# Mutating a minibinder against a Caldilineae glycosyl transferase family 28 protein

Target, a glycosyl transferase family 28 C-terminal domain-containing protein from Caldilineae (possibly a single domain of it): MIFCTVGTTEFDPLVQAMDALAPGMDEPVIFQIGQGVYEPVHGEWFRFRSSIEDLVAEASLVVAHGGFGTTVEVLQSETPLVSVPNPDRYDQHQEAILRRFETDGYLVACYDLADLANAITHARTTPLRRYPRPQTTLHLEIGAFLANRRR

Starting minibinder, 92 residues: MDEEEYLEEVEDLVENSEKIKEMFARHEKYFPPGVAKEIIKAFDEFVKAYREGRIDKEKLLEVGKRKPGSLENPLILIIDLLDNLDELLPKQ

A model of the two together, with the target as the first chain:
Amino acid sequence: MIFCTVGTTEFDPLVQAMDALAPGMDEPVIFQIGQGVYEPVHGEWFRFRSSIEDLVAEASLVVAHGGFGTTVEVLQSETPLVSVPNPDRYDQHQEAILRRFETDGYLVACYDLADLANAITHARTTPLRRYPRPQTTLHLEIGAFLANRRR
Amino acid sequence: MDEEEYLEEVEDLVENSEKIKEMFARHEKYFPPGVAKEIIKAFDEFVKAYREGRIDKEKLLEVGKRKPGSLENPLILIIDLLDNLDELLPKQ
Repeated sequence: MIFCTVGTTEFDPLVQAMDALAPGMDEPVIFQIGQGVYEPVHGEWFRFRSSIEDLVAEASLVVAHGGFGTTVEVLQSETPLVSVPNPDRYDQHQEAILRRFETDGYLVACYDLADLANAITHARTTPLRRYPRPQTTLHLEIGAFLANRRR
Repeated sequence: MDEEEYLEEVEDLVENSEKIKEMFARHEKYFPPGVAKEIIKAFDEFVKAYREGRIDKEKLLEVGKRKPGSLENPLILIIDLLDNLDELLPKQ
């Protein structure tokens, strides 16, 4: 299946664009619409879950908003990713991070939703660089530091 | 979600922000080049706004309710704050 997600944000134009493409897809589409108000008609949808890890791992492709958290989560599952930055949520840090992942060949960035169908085809047919499964202990180190402080 | 616990966890991140930035810098090689630097910059922007009293605590709680699992992992909490930075920062 294809997983289309806006994380915990809202990005109705992305959901609408993917919903319009869904009837022509050779796989079912599942949508995470977050706080959006547009409800897809061509696939199952939900707003929030405690974890999307299983959906990302089962997906043949993820079509996602340009959030950093979603980007890392998808790339750690080695799932092909089309990332669509939301122009209404301008954040120079998110765009800078996304461009570094794109430049290194880890994902397909789609800056114009009119190109979404072409971006999907590109991500399915072009070998993307495998994001190294990080052996990082960063989450453990931060957690241990905060937990070990006395008050 | 326990709102007091969420606010306390965010306060802990801000109070320890220099050490947290050092941890990101030490793990730089696990990210594409320059990504850890951008994360540190964004975190600094959040911390500065928070310390100056420019972060609306009601908005902060609203963001936290969208991803309650963030309380279990401080890295997820940091990333979630940064992914919502545009919404959390005051508009110009």

The site spans several target helices and neighboring loops. Binder helix 1 lies along the target stretch from Leu138 to Arg149, and helix 2 meets target Phe68, His93, Ile97 and Phe101. Helix 3 reaches target Thr8, Gln35 and Phe48, while helix 4 runs from target Ile142 past Phe68 to Arg89.

All structures and binding effects described here are computed, not measured. Each round mutates the baseline, the best binder so far, and is compared with it.

## 1. Glu62Ala/Glu87Ala

Glu62Ala/Glu87Ala is predicted to be neutral, so the baseline stands. Binder position 62 has no steady target contact with either side chain. Glu87 forms a salt bridge with target Arg89, which Ala87 only grazes, suggesting that this charge pair contributes little.

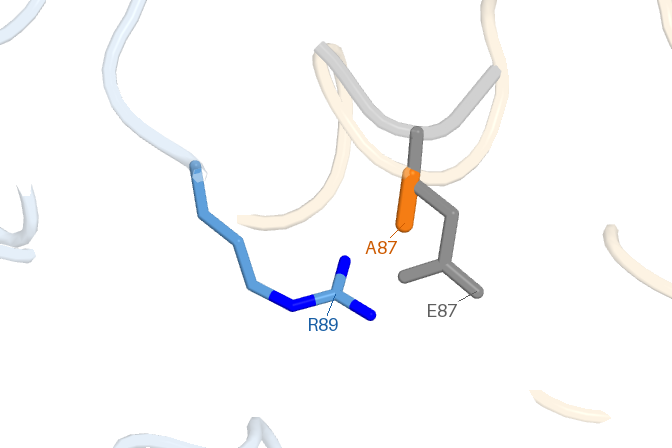
Glu87Ala beside target Arg89, with the old side chain in gray, the new one in orange and the target in blue. In every panel, a dashed line is a polar contact in that particular model; some don't hold up in repeat predictions, and the text doesn't count them.

## 2. Gly34Glu

Gly34Glu leaves computed binding about the same and is not kept. The binder's loop glycine scarcely reaches target Arg100, whereas the glutamate rests against it without forming a salt bridge. Binder Asp86 also pairs with target Arg89, but the added contacts bring no evident benefit.

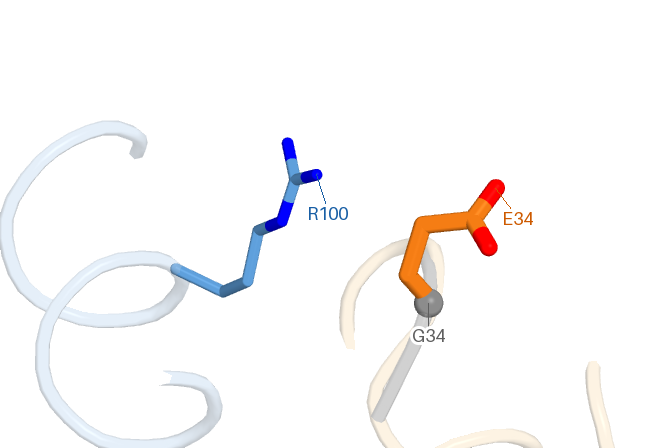
Gly34Glu with target Arg100.

## 3. Glu8Arg/Glu45Arg

With Glu8Arg/Glu45Arg, predicted affinity is essentially unchanged, and the baseline is retained. Binder position 8, previously out of contact, now places a positive charge near target Arg150. Position 45 gives up its hydrogen bond to target His93 and only brushes Asp91. Both changes look unfavorable, yet these positions appear tolerant.

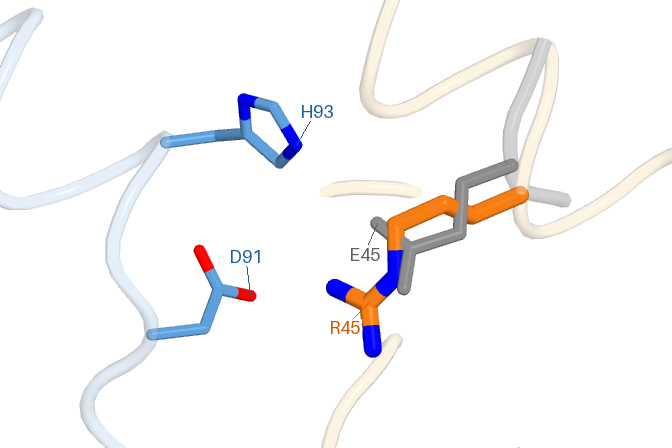
Glu45Arg with target Asp91 and His93.

## 4. His27Phe/Pro32Lys

His27Phe/Pro32Lys is predicted to be deleterious and is dropped. Phenylalanine at binder position 27 still contacts target Leu138 but cannot make the histidine's hydrogen bond to Glu141. In the following loop, Pro32 sits against target Phe101, Tyr106 and Tyr131; lysine loses Tyr131 and gains a salt bridge with Asp104. The missing hydrogen bond or the loss of proline's rigid, nonpolar ring could be responsible.

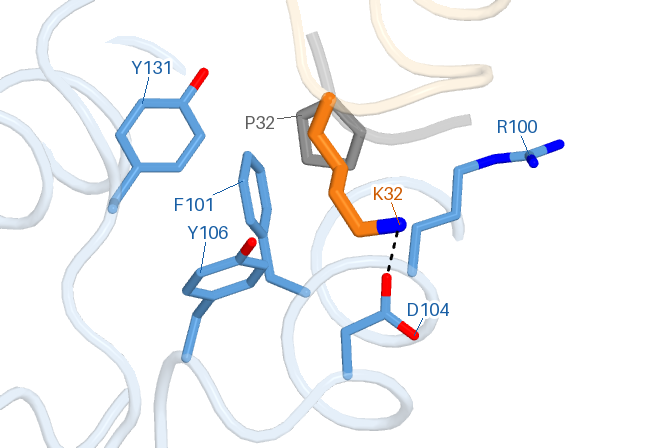
Pro32Lys with target Arg100, Phe101, Asp104, Tyr106 and Tyr131.

## 5. Phe24Met/Glu38Tyr

Computed binding holds level with Phe24Met/Glu38Tyr, which is not adopted. Methionine at binder position 24 has only marginal contact with target Leu138, against which the phenylalanine packs. Tyr38 meets the same target residues as the glutamate, Ala96 and Ile97, so its ring finds no new partner.

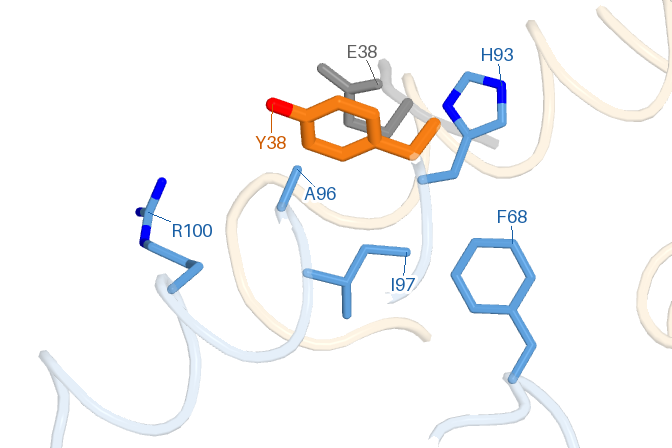
Glu38Tyr with target Phe68, His93, Ala96, Ile97 and Arg100.

## 6. Ile79Leu

Computed binding goes up with Ile79Leu, which becomes the baseline. Isoleucine at this position in binder helix 4 contacts target Phe68, whereas leucine settles against Gly69 and Val72. Leucine branches farther from the backbone and suits helices well, which may let this one seat more closely. Consistent with that, binder Ile76 now meets target Glu73, and binder Lys67 gains contact with target Thr8 and a salt bridge to Glu73.

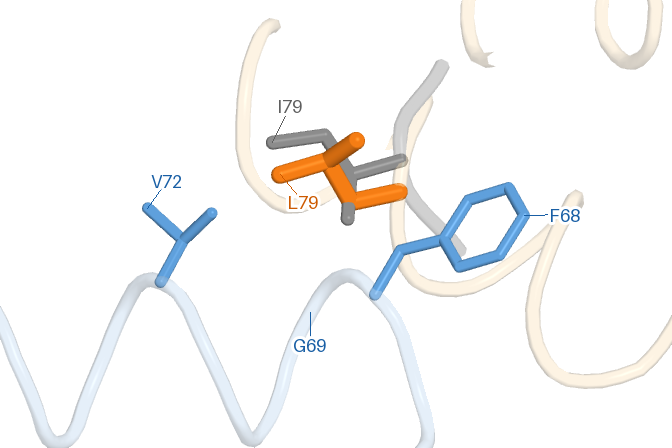
Ile79Leu with target Phe68, Gly69 and Val72.

## 7. Glu9Ile/Lys41Gln

Glu9Ile/Lys41Gln is predicted to be beneficial, and both mutations are carried forward. Binder position 9 trades a salt bridge with target Arg150 for glancing contact with Leu146 and Arg150, while position 41 largely withdraws from target His93.

These local losses do not explain the gain. It may come from nonpolar packing elsewhere, as binder Leu13, Ile39 and Ile78 pick up target Leu146, Phe68 and Ile142, respectively. Neither mutation can be credited alone.

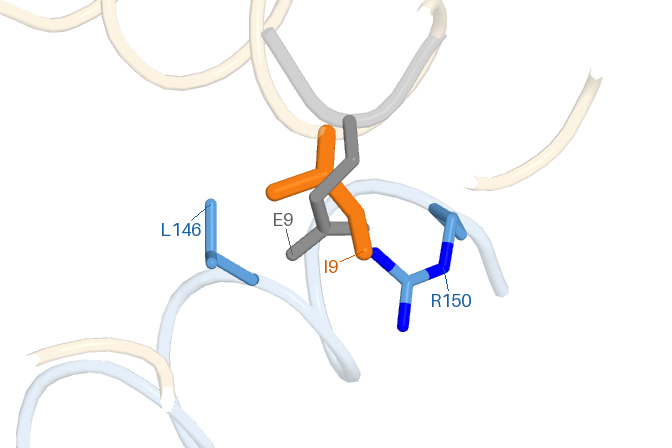
Glu9Ile with target Leu146 and Arg150.

## 8. Asp80Arg/Asp86Asn

Predicted affinity is higher with Asp80Arg/Asp86Asn, and the pair joins the baseline. Binder Asp80 hydrogen-bonds to target Thr8; arginine instead lies against Gly69, hydrogen-bonds to Thr70 and forms a salt bridge with Glu73.

Binder position 86 keeps its contacts with target Arg89 and Tyr90, shifts its hydrogen bond from the backbone of Tyr90 to that of Arg89, and adds contact with Asp91. Both mutations remove a negative charge near an acidic target residue, a plausible source of the gain.

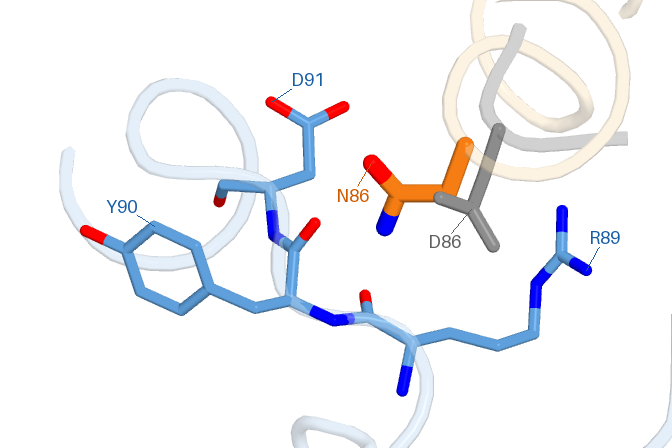
Asp86Asn with target Arg89, Tyr90 and Asp91.

## 9. Glu28Asp/Asn86Asp

Computed binding goes down sharply with Glu28Asp/Asn86Asp, so the baseline stays. Binder Asp86 forms a salt bridge with target Arg89 but loses the asparagine's backbone hydrogen bond and its contact with Asp91. Binder position 28 makes no steady contact before or after, although aspartate is less favorable in a helix and could unsettle helix 1.

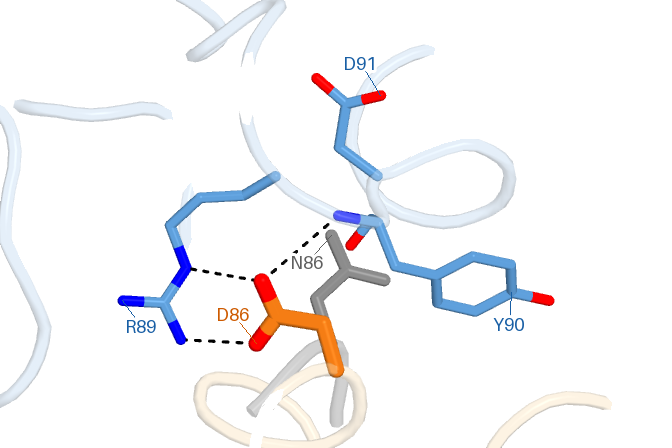
Asn86Asp with target Arg89, Tyr90 and Asp91.

## 10. Asn16Gln/Ala42Tyr

Asn16Gln/Ala42Tyr is predicted to be strongly deleterious and is discarded. Binder Gln16 adds target Arg149 to the existing contact with Phe145. Tyr42 keeps the alanine's partners, target Phe68 and His93, and hydrogen-bonds to Asp91. These added contacts do not account for the decline. One possibility is that tyrosine is too bulky where helix 2 approaches the target.

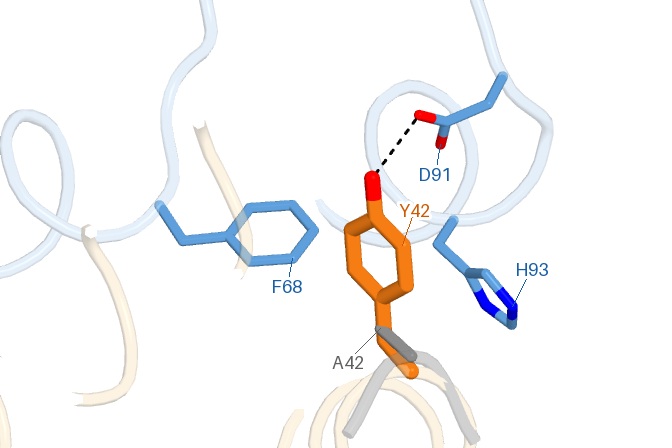
Ala42Tyr with target Phe68, Asp91 and His93.

## 11. Glu5Arg/Leu82Ile

Predicted affinity is much lower with Glu5Arg/Leu82Ile, and neither mutation is kept. Binder position 5 has no lasting target contact in either form. Leu82 packs against target Phe68, and isoleucine loses that contact. Altered side-chain shape at position 82 is the more direct explanation, though an indirect effect of the charge reversal cannot be excluded.

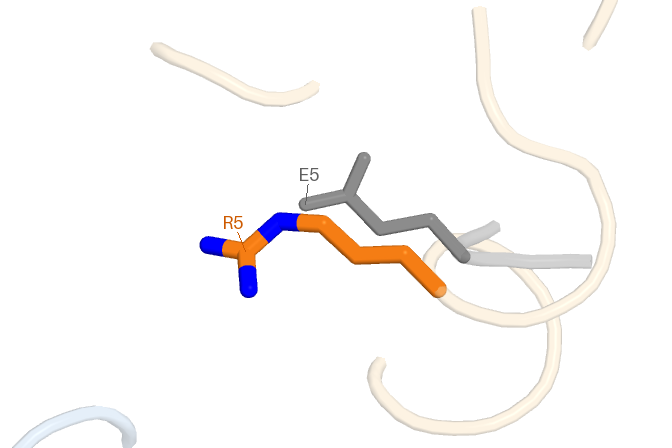
Glu5Arg, with the old binder laid onto the new pose and no target residue close enough to be drawn.

## 12. Arg80Asp

The reversion Arg80Asp lowers predicted affinity, so arginine stays. Binder Asp80 recovers its hydrogen bond to target Thr8 but gives up Gly69, Thr70 and the salt bridge with Glu73. This isolates one mutation from round 8 and shows that Arg80 contributes in the model, probably because its length and positive charge complement this patch.

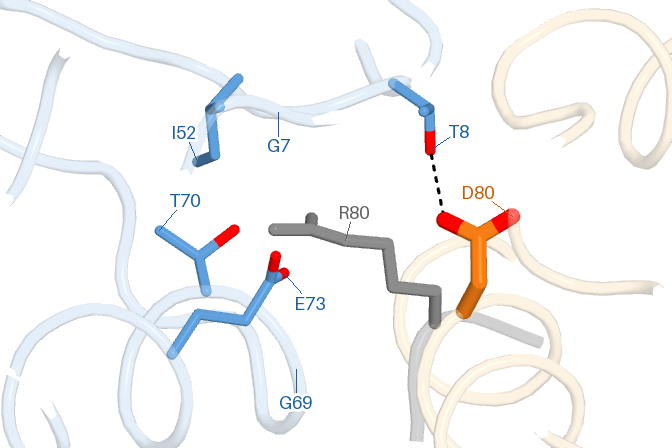
Arg80Asp with target Thr8, Gly69, Thr70 and Glu73 among the surrounding residues.

## 13. Asn86Ala/Glu87Pro

Computed binding goes down with Asn86Ala/Glu87Pro, leaving the baseline in place. Binder Ala86 retains only target Tyr90, losing Asp91 and the hydrogen bond to the Arg89 backbone. Pro87 sits closer against target Arg89 than the glutamate does, but may distort the end of helix 4. Either mutation could carry the cost.

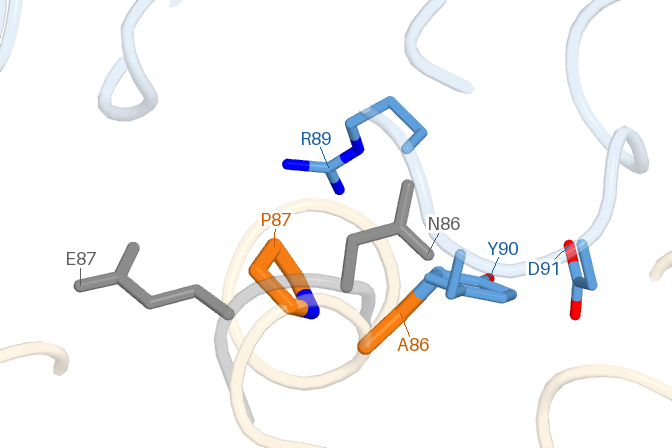
Asn86Ala/Glu87Pro with target Arg89, Tyr90 and Asp91.

## 14. Asn86Asp

Asn86Asp alone is predicted to be deleterious, and asparagine is retained. The binder aspartate still contacts target Arg89 and Tyr90, but its hydrogen bond moves to the Tyr90 backbone and contact with Asp91 disappears. A neutral amide probably sits beside that acid more comfortably than a carboxylate does. The decline is smaller than in round 9, suggesting that Glu28Asp adds a cost of its own there.

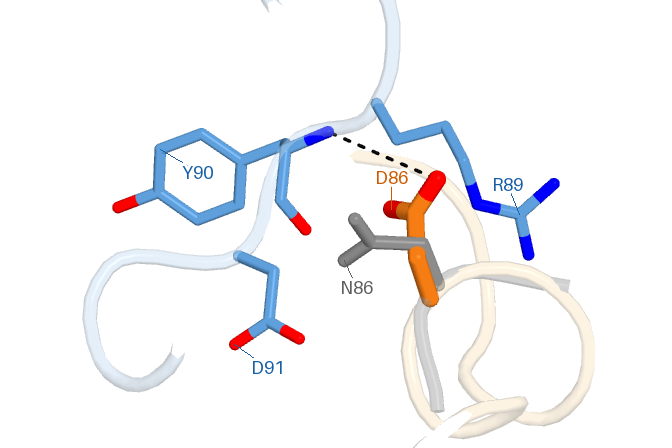
Asn86Asp with target Arg89, Tyr90 and Asp91.

## 15. Phe31Tyr/Leu71Lys

Phe31Tyr/Leu71Lys makes predicted affinity far lower and is set aside. Binder Phe31 packs against target Leu138, whereas tyrosine only skims Val72, Tyr131, Thr136 and Leu138. Binder Leu71 rests on target Leu146, and lysine makes no steady contact. Both mutations bring polar groups to nonpolar contacts, which likely explains the loss, though their shares are unknown.

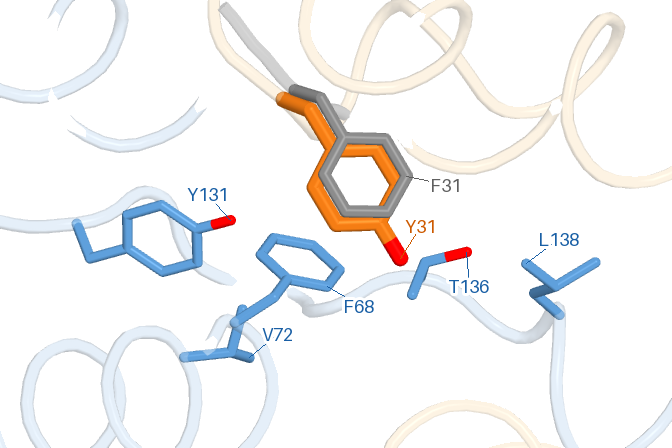
Phe31Tyr with target Phe68, Val72, Tyr131, Thr136 and Leu138.

## 16. Lys19Pro

Computed binding goes down steeply with Lys19Pro, which is not adopted. Proline makes fuller contact with target Phe145 than lysine does, but it lies within binder helix 1 and cannot donate a backbone hydrogen bond. The helix probably distorts: binder Ile20 loses target Phe145, and binder His27 loses target Thr137.

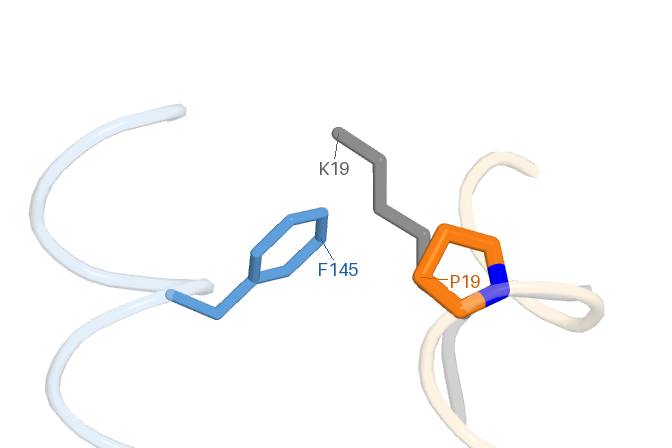
Lys19Pro with target Phe145.

## 17. Asn73Leu/Leu79Phe

Asn73Leu/Leu79Phe is predicted to be strongly deleterious, so the baseline is unchanged. Binder position 73 exchanges a faint contact with target Gln76 for an equally faint one with His139. Phe79 keeps target Phe68 and Gly69 but loses Val72, which leucine reaches and the original isoleucine does not. The ring may fit this space poorly, although the loop mutation could also contribute.

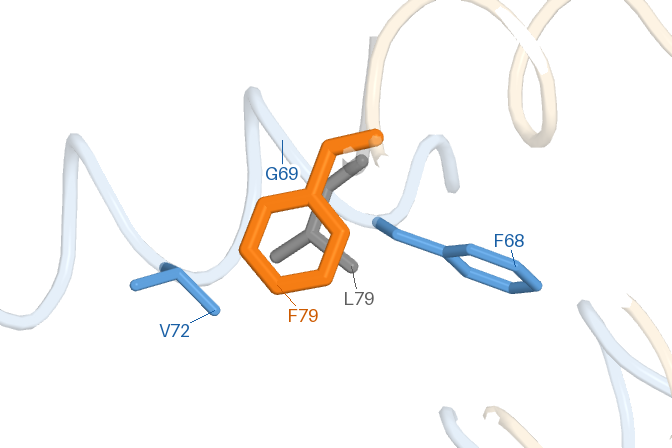
Leu79Phe with target Phe68, Gly69 and Val72.

## The best design and what the target favors

The best design is the baseline from round 8, carrying Glu9Ile/Lys41Gln/Ile79Leu/Asp80Arg/Asp86Asn. Its predicted affinity is much higher than that of the starting binder, and its interface is modelled with confidence.

Final sequence: MDEEEYLEIVEDLVENSEKIKEMFARHEKYFPPGVAKEIIQAFDEFVKAYREGRIDKEKLLEVGKRKPGSLENPLILILRLLDNLNELLPKQ

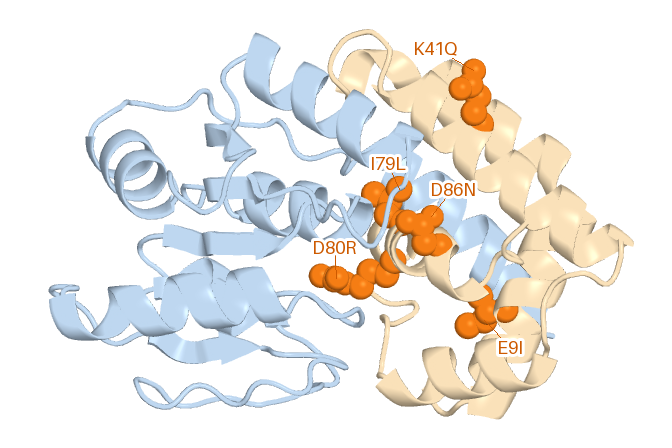
The whole final complex, with the target in pale blue, the binder in pale orange and the side chains that differ from the start as orange spheres.

The best-supported predicted preferences lie in binder helix 4, where three positions are tested singly. The predictions favor leucine at 79 against target Phe68, Gly69 and Val72; arginine at 80, reaching target Thr70 and Glu73; and neutral asparagine at 86, hydrogen-bonded to the target Arg89 backbone beside Asp91. Binder Asp83, never varied, hydrogen-bonds to the backbone of target Phe68 and Gly69.

Paired mutations suggest, less firmly, keeping nonpolar binder residues on nonpolar target surfaces: Leu82 on Phe68, Phe31 on Leu138, Leu71 on Leu146, and Pro32 on Phe101 and Tyr106. They also point to a hydrogen-bonding side chain at binder position 27 for target Glu141, and a small one at 42.

The predictions disfavor proline at binder position 19 within helix 1, aspartate at 80 or 86, and possibly aromatic bulk at 42 or 79. Salt bridges to target Arg89 and Arg150 appear dispensable, and extra contacts seem to help only when side-chain shape and charge fit the site and the binder's helices stay intact.